Side-chain swaps in an antibody Fv against a YgaB family protein

The target was a YgaB family protein from Bacillus alveayuensis, possibly a single domain of it: MQSRFDQLVREQLATMEKLLFIQGEMERCQQLQTLLQDDEMIQEVESQISEMRQQLHNIQKTFERQTEEVIKTYQLEHI

The starting Fv, with VH and VL each numbered sequentially: VH: EVQLQQSGPELEKPGASVKISCKASGYDFSYYAMNWVKQSNGKSLEWIGNIIPLVDLISYNQKFKGRATLTVDKSSSTAYMQLKSLTSEDSAVYYCARADRESQSFDYWGQGTTLTVSS VL: DIQMTQSPASLSASVGETVTITCRASKNIDNLLAWYQQKQGKSPQLLVYNANNLAEGVPSRFSGSGSGTQFSLKINSLQPEDFGSYYCQHVSILKTTFGGGTKLEIK

The two are predicted to dock like this:
Amino acid sequence: MQSRFDQLVREQLATMEKLLFIQGEMERCQQLQTLLQDDEMIQEVESQISEMRQQLHNIQKTFERQTEEVIKTYQLEHI
Amino acid sequence: EVQLQQSGPELEKPGASVKISCKASGYDFSYYAMNWVKQSNGKSLEWIGNIIPLVDLISYNQKFKGRATLTVDKSSSTAYMQLKSLTSEDSAVYYCARADRESQSFDYWGQGTTLTVSS
Amino acid sequence: DIQMTQSPASLSASVGETVTITCRASKNIDNLLAWYQQKQGKSPQLLVYNANNLAEGVPSRFSGSGSGTQFSLKINSLQPEDFGSYYCQHVSILKTTFGGGTKLEIK
């Protein structure tokens, strides 16, 4: 049986994995954009960056909630 | 060893939908974009779109946007491509292909799924 | 969109000859180009990535070259197993475009 604290930490680490992945993909898209000359391709890349930025924001909110939960669970053992 | 195993041949009527599967093995499915490619008349290749399973990030060729739907089941390492409102022009061989993370080249391909759309 | 113009559309050659297939991009794509071989009735297979790197297991008689807008695939000393179709591809994270293909047939 894993503790509630251990479970929350594992969930938080999984969320961090998604954050780091999407940040890396955004950086690759931004670098690709510097090579493009076609306006339609530039707009397509910009649209994808915008979508990734929204996903990153949502994942960051999830990470913040998970961090609060981890802290609260740890604090329950100290009055 | 990386393997991509696609579902079998499909025969459909115009106006129907089809869903083709691609089961991956031998690598970490979540981290690699899965691509779908249409081959018409055994010659021309057209990119349909891709999906990155870890974050469900999907990109479509504009030609297929609205008709094609890409999904994954991470627990079974399986990618799906659904194509709706079929016409005879959708008769083709469809491939799944993994994009290498560094080069973005398609380094492994499925065996192909033949779709026939006839009245 | 990036257009990939591949030539020739078809090519006849004898075993032992050297052939070159070309691919032109409508815009500067740096080295973001791959080459694929497709034998009759089979899936495409990666030959070259990043314009000039051979994929694992590809014989050294194949070579890729070019950057920017002009690219070539060269096949030295053709073997019987080299006949089939060849495709160039502009690769990127978000969108990709294939060339029209080149069918290489036995003369």

All structures and binding outcomes here were computed, and none was measured.

1. VL Asp30Ser + Leu94Phe was predicted to bind better than the starting design. At position 30, in CDR-L1, both aspartate and serine only grazed target Leu35. In CDR-L3, Leu94 had rested against target Cys29, Val45 and Gln48, and the larger phenylalanine kept those contacts while also reaching Met52. Elsewhere, VH Leu57 left target Glu51, and VH Lys74 came near the similarly charged target Lys18. Fuller coverage of a largely nonpolar patch may have helped, as may shedding a negative charge near an acidic target, but the two effects could not be separated. This mutant became the template, the best design so far and the basis for the next comparison.

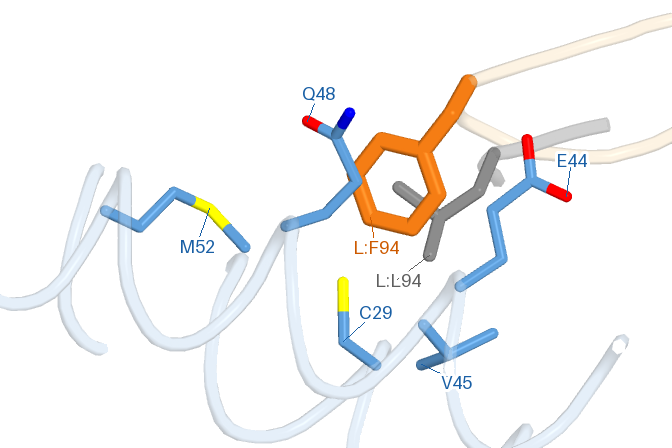
VL Leu94Phe beside target Cys29, Glu44, Val45, Gln48 and Met52, with the old side chain in gray, the new one in orange and target residues in blue. Throughout, dashed lines are the polar contacts of just the one model drawn; a bond that most other predictions lack is treated as absent in the text.

2. VH Tyr31Leu, in CDR-H1, was predicted to bind worse than the template. The tyrosine had hydrogen-bonded to target Glu17 while lying against both Glu17 and Phe21. Leucine kept only the Phe21 contact. Tyrosine probably suited this spot because it offered a ring to the aromatic neighbor and a hydroxyl to the acidic one, whereas leucine had no polar group to give.

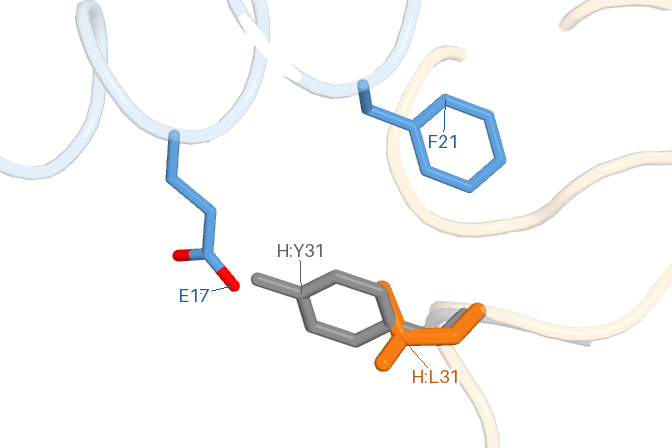
VH Tyr31Leu with target Glu17 and Phe21.

3. With VL Ser30Tyr, the Fv was predicted to bind worse. Serine had made only marginal contact with target Leu35, while tyrosine packed against that residue and hydrogen-bonded to its backbone. VL Asp1 also gained a backbone hydrogen bond with target Glu40. These added contacts did not explain the decline, and the template kept Ser30.

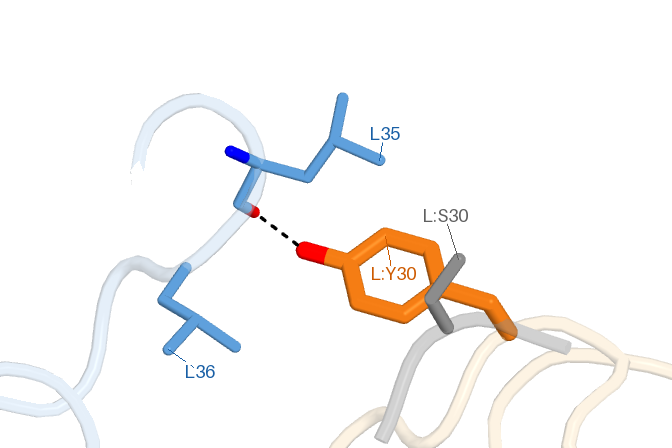
VL Ser30Tyr with target Leu35 and Leu36.

4. VH Val55Asn was predicted to bind far worse. This CDR-H2 valine had nestled against target Lys18, Phe21 and Ile22, with a backbone hydrogen bond to Gln55. The mutant could not be placed on the target with confidence, so its contacts were unknown. A plausible reading was that a polar amide, which is costly to bury without hydrogen-bond partners, fitted poorly against the hydrocarbon of Phe21 and Ile22.

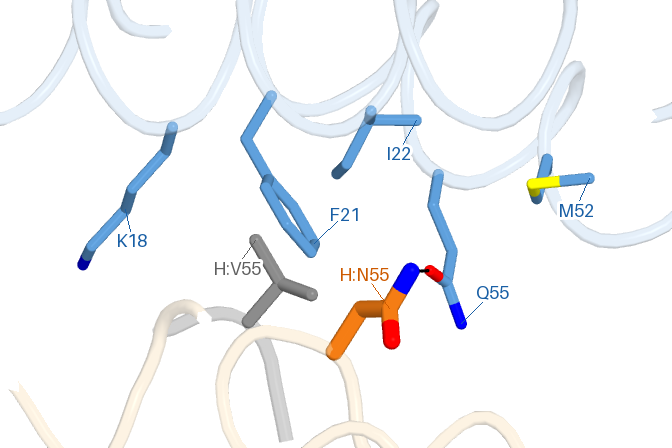
VH Val55Asn with target Lys18, Phe21, Ile22, Met52 and Gln55.

5. VL Ile93Pro, in CDR-L3, gave a mutant that was predicted to bind better. Isoleucine had pressed against target Arg28 and Cys29, whereas proline merely brushed target Cys29 and Leu32. At the same time, VL Leu32 in CDR-L1 came to pack against target Leu32. Since proline itself touched so little, the benefit may have been indirect, with its ring restraining the loop or its compact shape letting the neighboring loop approach. The mutant became the new template.

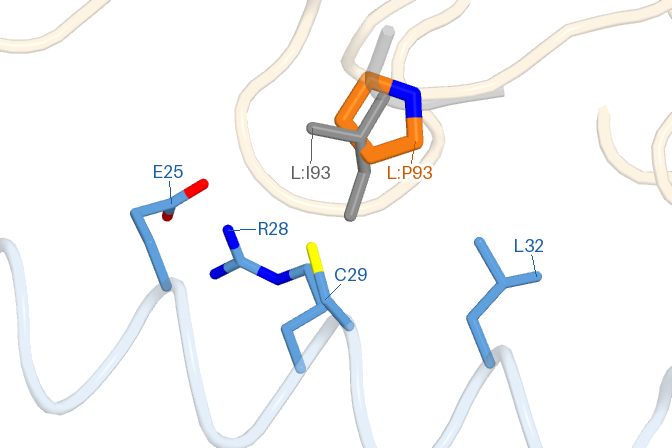
VL Ile93Pro with target Glu25, Arg28, Cys29 and Leu32.

6. The CDR-H2 swap VH Leu54Arg was predicted to bind far worse. Leucine had lain across target Glu17, Lys18 and Phe21, and no reliable binding arrangement emerged for the arginine mutant. Although two of those target residues were charged, their side chains also have hydrocarbon stems that a leucine can cover. A long, positively charged replacement probably disturbed that packing and may also have been repelled by Lys18.

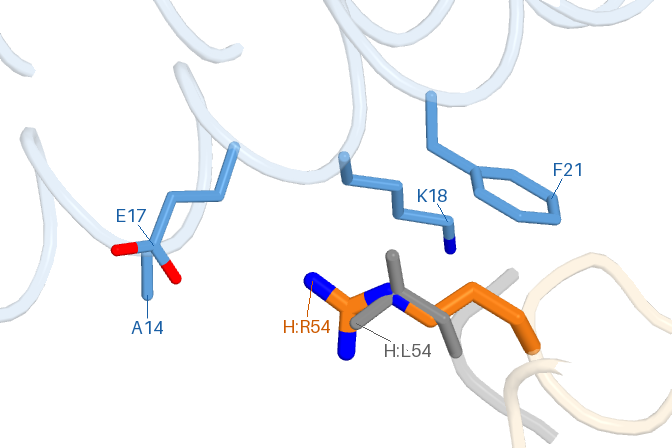
VH Leu54Arg with target Ala14, Glu17, Lys18 and Phe21.

7. VH Met34Ile left predicted binding about the same. Neither residue at this CDR-H1 position made a consistent contact with the target. Exchanging one hydrophobic side chain for another away from the binding surface appeared to matter little, and methionine was retained.

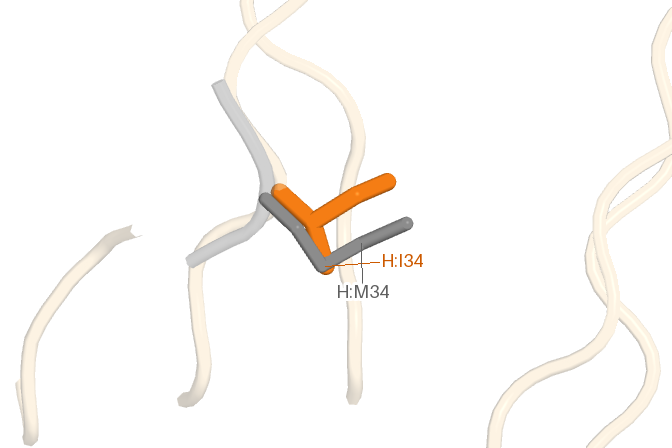
VH Met34Ile, with no target residue near enough to be drawn.

8. VH Ile52Leu, in CDR-H2, was predicted to bind about as well as the template. Both side chains packed against target Phe21. They have the same volume and differ only in branching, so the ring apparently accepted either shape. The template kept Ile52.

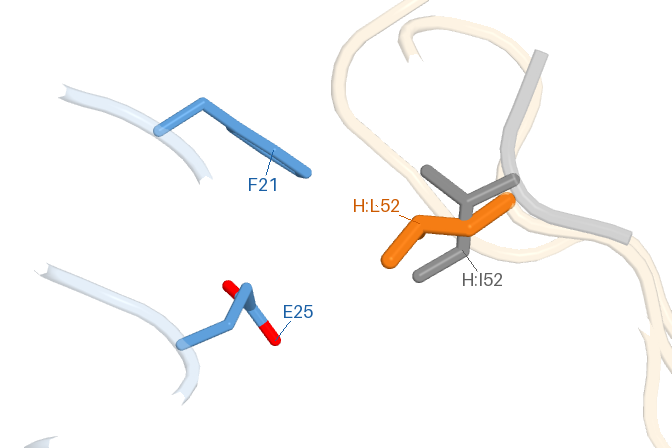
VH Ile52Leu with target Phe21 and Glu25.

9. The mutant carrying VH Tyr31Lys + Ile52His was predicted to bind worse. Lys31 stayed against target Glu17 and formed a salt bridge in place of the tyrosine's hydrogen bond, but it lost contact with Phe21. His52 met Phe21 as isoleucine had, though with a more polar side chain. VH Val55 lost its backbone hydrogen bond to target Gln55, while VL Pro93 settled against target Cys29. The salt bridge may not have made up for poorer nonpolar coverage of Phe21, although neither swap could be blamed individually.

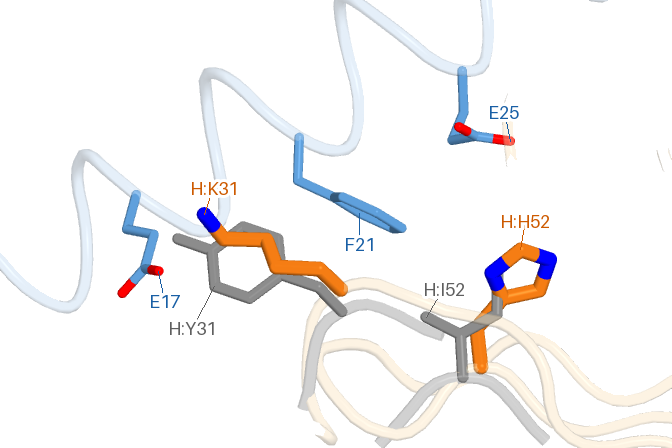
VH Tyr31Lys + Ile52His with target Glu17, Phe21 and Glu25.

10. VL Ser30Asn + Phe94Leu was also predicted to bind worse. Asparagine, like serine, only skimmed target Leu35. Phe94 had covered target Cys29, Gln48 and Met52, whereas the restored leucine sat against Glu44, Val45 and Gln48. VH Leu54 also lost contact with target Glu17, and VL Lys27 with target Met41. The cost could have come from either swap or from their combination, and both were discarded.

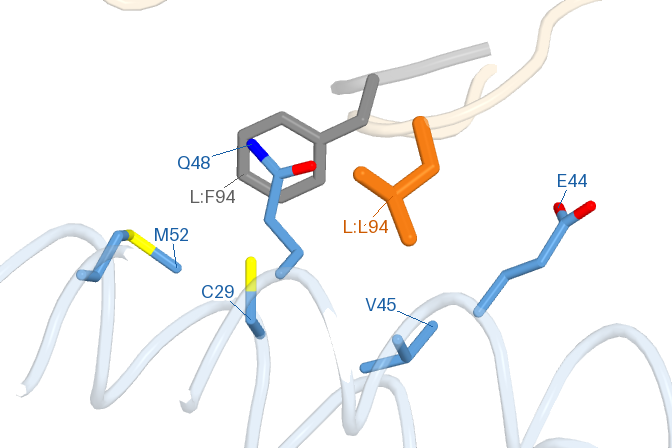
VL Phe94Leu with target Cys29, Glu44, Val45, Gln48 and Met52.

11. VH Arg101Lys, in CDR-H3, made little difference to predicted binding. Both side chains had only glancing contact with target Arg28, and VL Pro93 gained packing against target Cys29. The swap preserved the positive charge at a lightly engaged position, which may be why it was tolerated. Arginine stayed in the template.

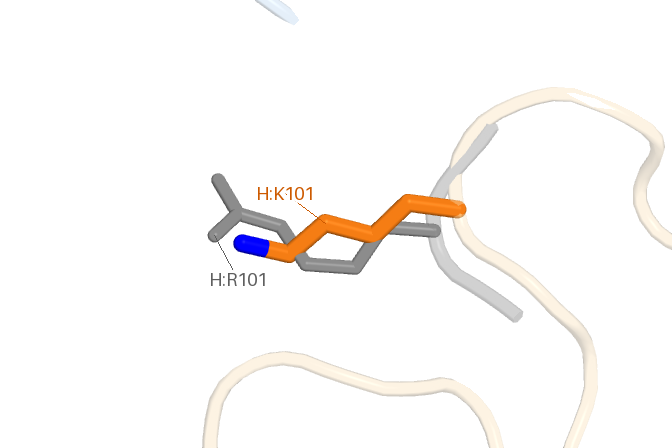
VH Arg101Lys, with no target residue close enough to appear.

12. With VH Tyr31Asp, the Fv was predicted to bind worse. The tyrosine's hydrogen bond and its packing on target Glu17 and Phe21 all disappeared, and aspartate put a negative charge close to that of Glu17. A new contact between VL Lys95 and target Glu44 apparently did not compensate. Repulsion probably contributed, but every replacement tried at position 31 had given up part of the tyrosine's combined hold on Glu17 and Phe21.

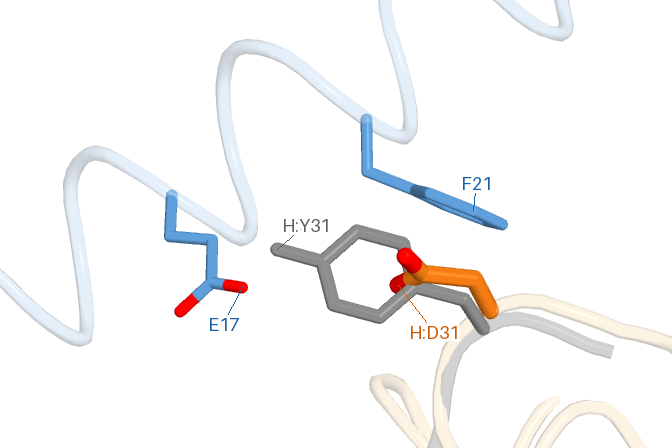
VH Tyr31Asp with target Glu17 and Phe21.

13. VL Lys27Tyr + Phe94Trp was predicted to bind worse than the template. In CDR-L1, Lys27 had formed salt bridges with target Asp38 and Glu40 and packed against Asp38 and Met41. Tyrosine preserved the packing but lacked the charge. Trp94 kept target Cys29 and Gln48, added target Leu32 and Val45, and gave up Met52. Losing charge pairing with the acidic patch was a plausible cause, though the bulk of tryptophan could not be ruled out.

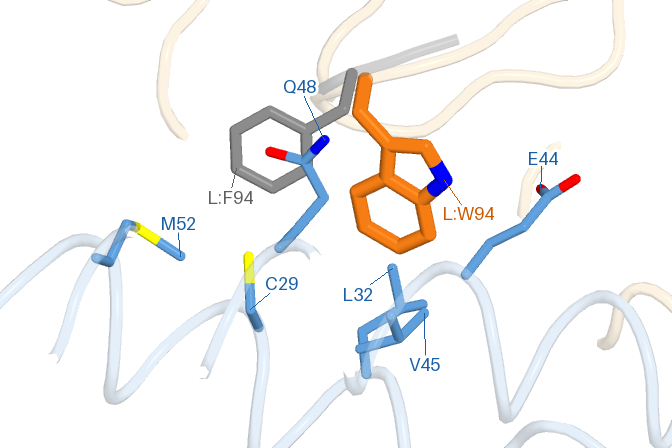
VL Phe94Trp with target Cys29, Leu32, Glu44, Val45, Gln48 and Met52.

14. For VL Phe94Tyr, predicted binding was essentially unchanged. Tyrosine traded the phenylalanine's contacts with target Cys29 and Met52 for Glu44 and Val45, while keeping Gln48. This stretch of helical surface seemed able to take an aromatic ring in more than one position, with no evident benefit from a hydroxyl. The template kept Phe94.

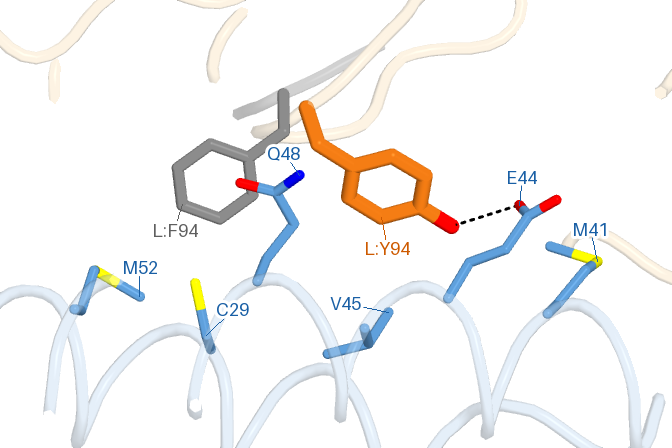
VL Phe94Tyr with target Cys29, Met41, Glu44, Val45, Gln48 and Met52.

15. VL Val91Thr was predicted to bind much like the template. Despite lying in CDR-L3, neither side chain engaged the target persistently. Threonine has nearly the shape of valine and probably left the loop undisturbed. The swap was not carried forward.

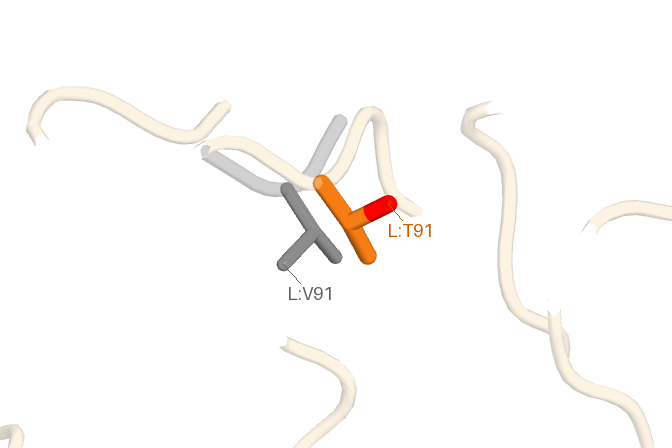
VL Val91Thr, with no target residue within drawing range.

16. VL Ser30Thr + Phe94Leu brought no appreciable change in predicted binding. Thr30 lightly touched target Leu36 and Gln37 as well as Leu35. Leu94 met target Glu44 and Gln48, without the phenylalanine's Cys29 and Met52 contacts. VL Pro93 gained packing on target Val45 and a backbone hydrogen bond with Gln48, VH Leu57 regained target Glu51, and VL Lys27 lost target Met41. Set beside mutant 10, this suggested that an aromatic residue at 94 was not essential, and that threonine suited position 30 better than asparagine when leucine was present. The template stayed as it was.

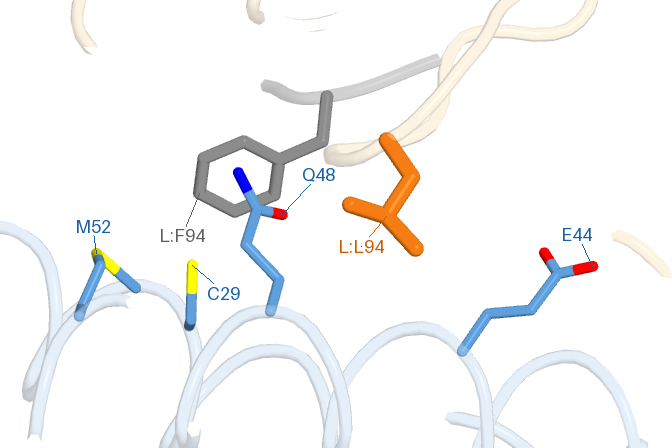
VL Phe94Leu with target Cys29, Glu44, Gln48 and Met52.

17. VH Leu54Lys was predicted to bind worse. Lysine kept the leucine's packing on target Glu17, Lys18 and Phe21 and added a salt bridge to Glu17. However, VH Tyr31 lost both its hydrogen bond and its packing with Glu17, and VH Val55 lost target Lys18. The new charge appeared to compete with Tyr31 for the same glutamate. Together with the arginine mutant, this suggested that a positive side chain disrupted the cluster around Phe21.

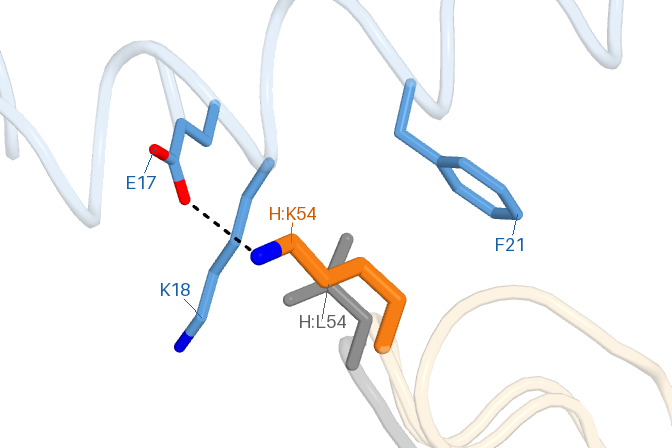
VH Leu54Lys with target Glu17, Lys18 and Phe21.

18. VL Ser92Leu, in CDR-L3, was predicted to bind better. Serine had made no lasting target contact, whereas leucine reached target Leu32. VL Phe94 gained target Glu44 while leaving Cys29 and Met52, and VL Lys27 lost target Met41. Putting an idle position to work against a hydrophobic side chain probably outweighed those losses, and the mutant became the template.

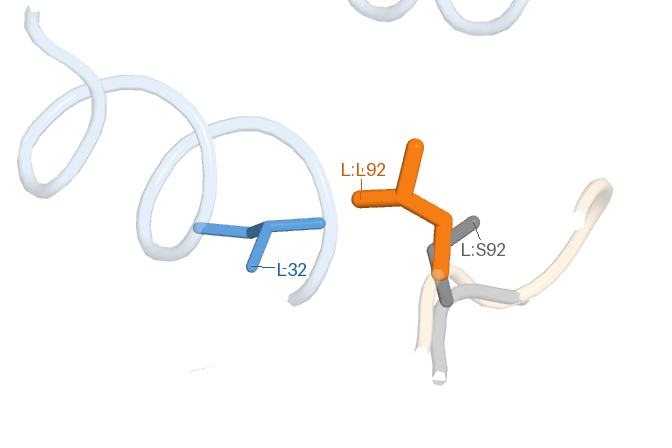
VL Ser92Leu with target Leu32.

The best design overall was mutant 18, which carried VL Asp30Ser + Ser92Leu + Ile93Pro + Leu94Phe and an unchanged VH. It was predicted to bind far better than the starting Fv, with a confidently modelled interface.

Its sequence was: VH: EVQLQQSGPELEKPGASVKISCKASGYDFSYYAMNWVKQSNGKSLEWIGNIIPLVDLISYNQKFKGRATLTVDKSSSTAYMQLKSLTSEDSAVYYCARADRESQSFDYWGQGTTLTVSS VL: DIQMTQSPASLSASVGETVTITCRASKNISNLLAWYQQKQGKSPQLLVYNANNLAEGVPSRFSGSGSGTQFSLKINSLQPEDFGSYYCQHVLPFKTTFGGGTKLEIK

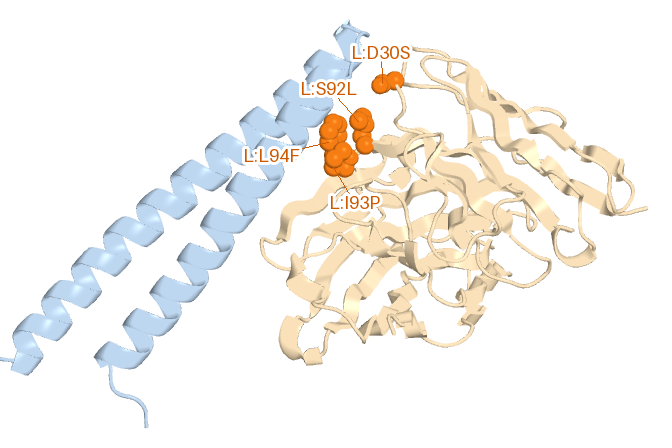
The whole final complex, with the target in pale blue, the Fv in pale orange and side chains that differ from the start as orange spheres.

On the VH side, the predictions favored keeping a largely nonpolar cluster around target Phe21. This meant tyrosine at 31 to serve both Glu17 and Phe21, isoleucine or leucine at 52, leucine at 54, and valine at 55 against Lys18, Phe21 and Ile22. They disfavored a positive charge at 54, asparagine at 55 and every tested replacement of Tyr31, even when a new salt bridge formed. In the final model, VH Arg101 and Glu102 also paired with target Glu25 and Arg28, respectively, although lysine had been tolerated at 101.

On the VL side, the predictions favored leucine at 92 and proline at 93, which joined VL Leu32 against target Leu32. Position 94 accepted phenylalanine or tyrosine near target Gln48, and leucine when accompanied by Thr30. Position 30 did best with a small hydroxyl-bearing residue, and the final serine hydrogen-bonded to the backbone of target Leu35, while tyrosine there was disfavored. VL Lys27 and Lys95 complemented target Glu40 and Glu44 and looked worth keeping, though neither was tested alone. Overall, the predictions favored close hydrophobic coverage of target Phe21 and Leu32, with charged side chains placed where they did not intrude on that packing.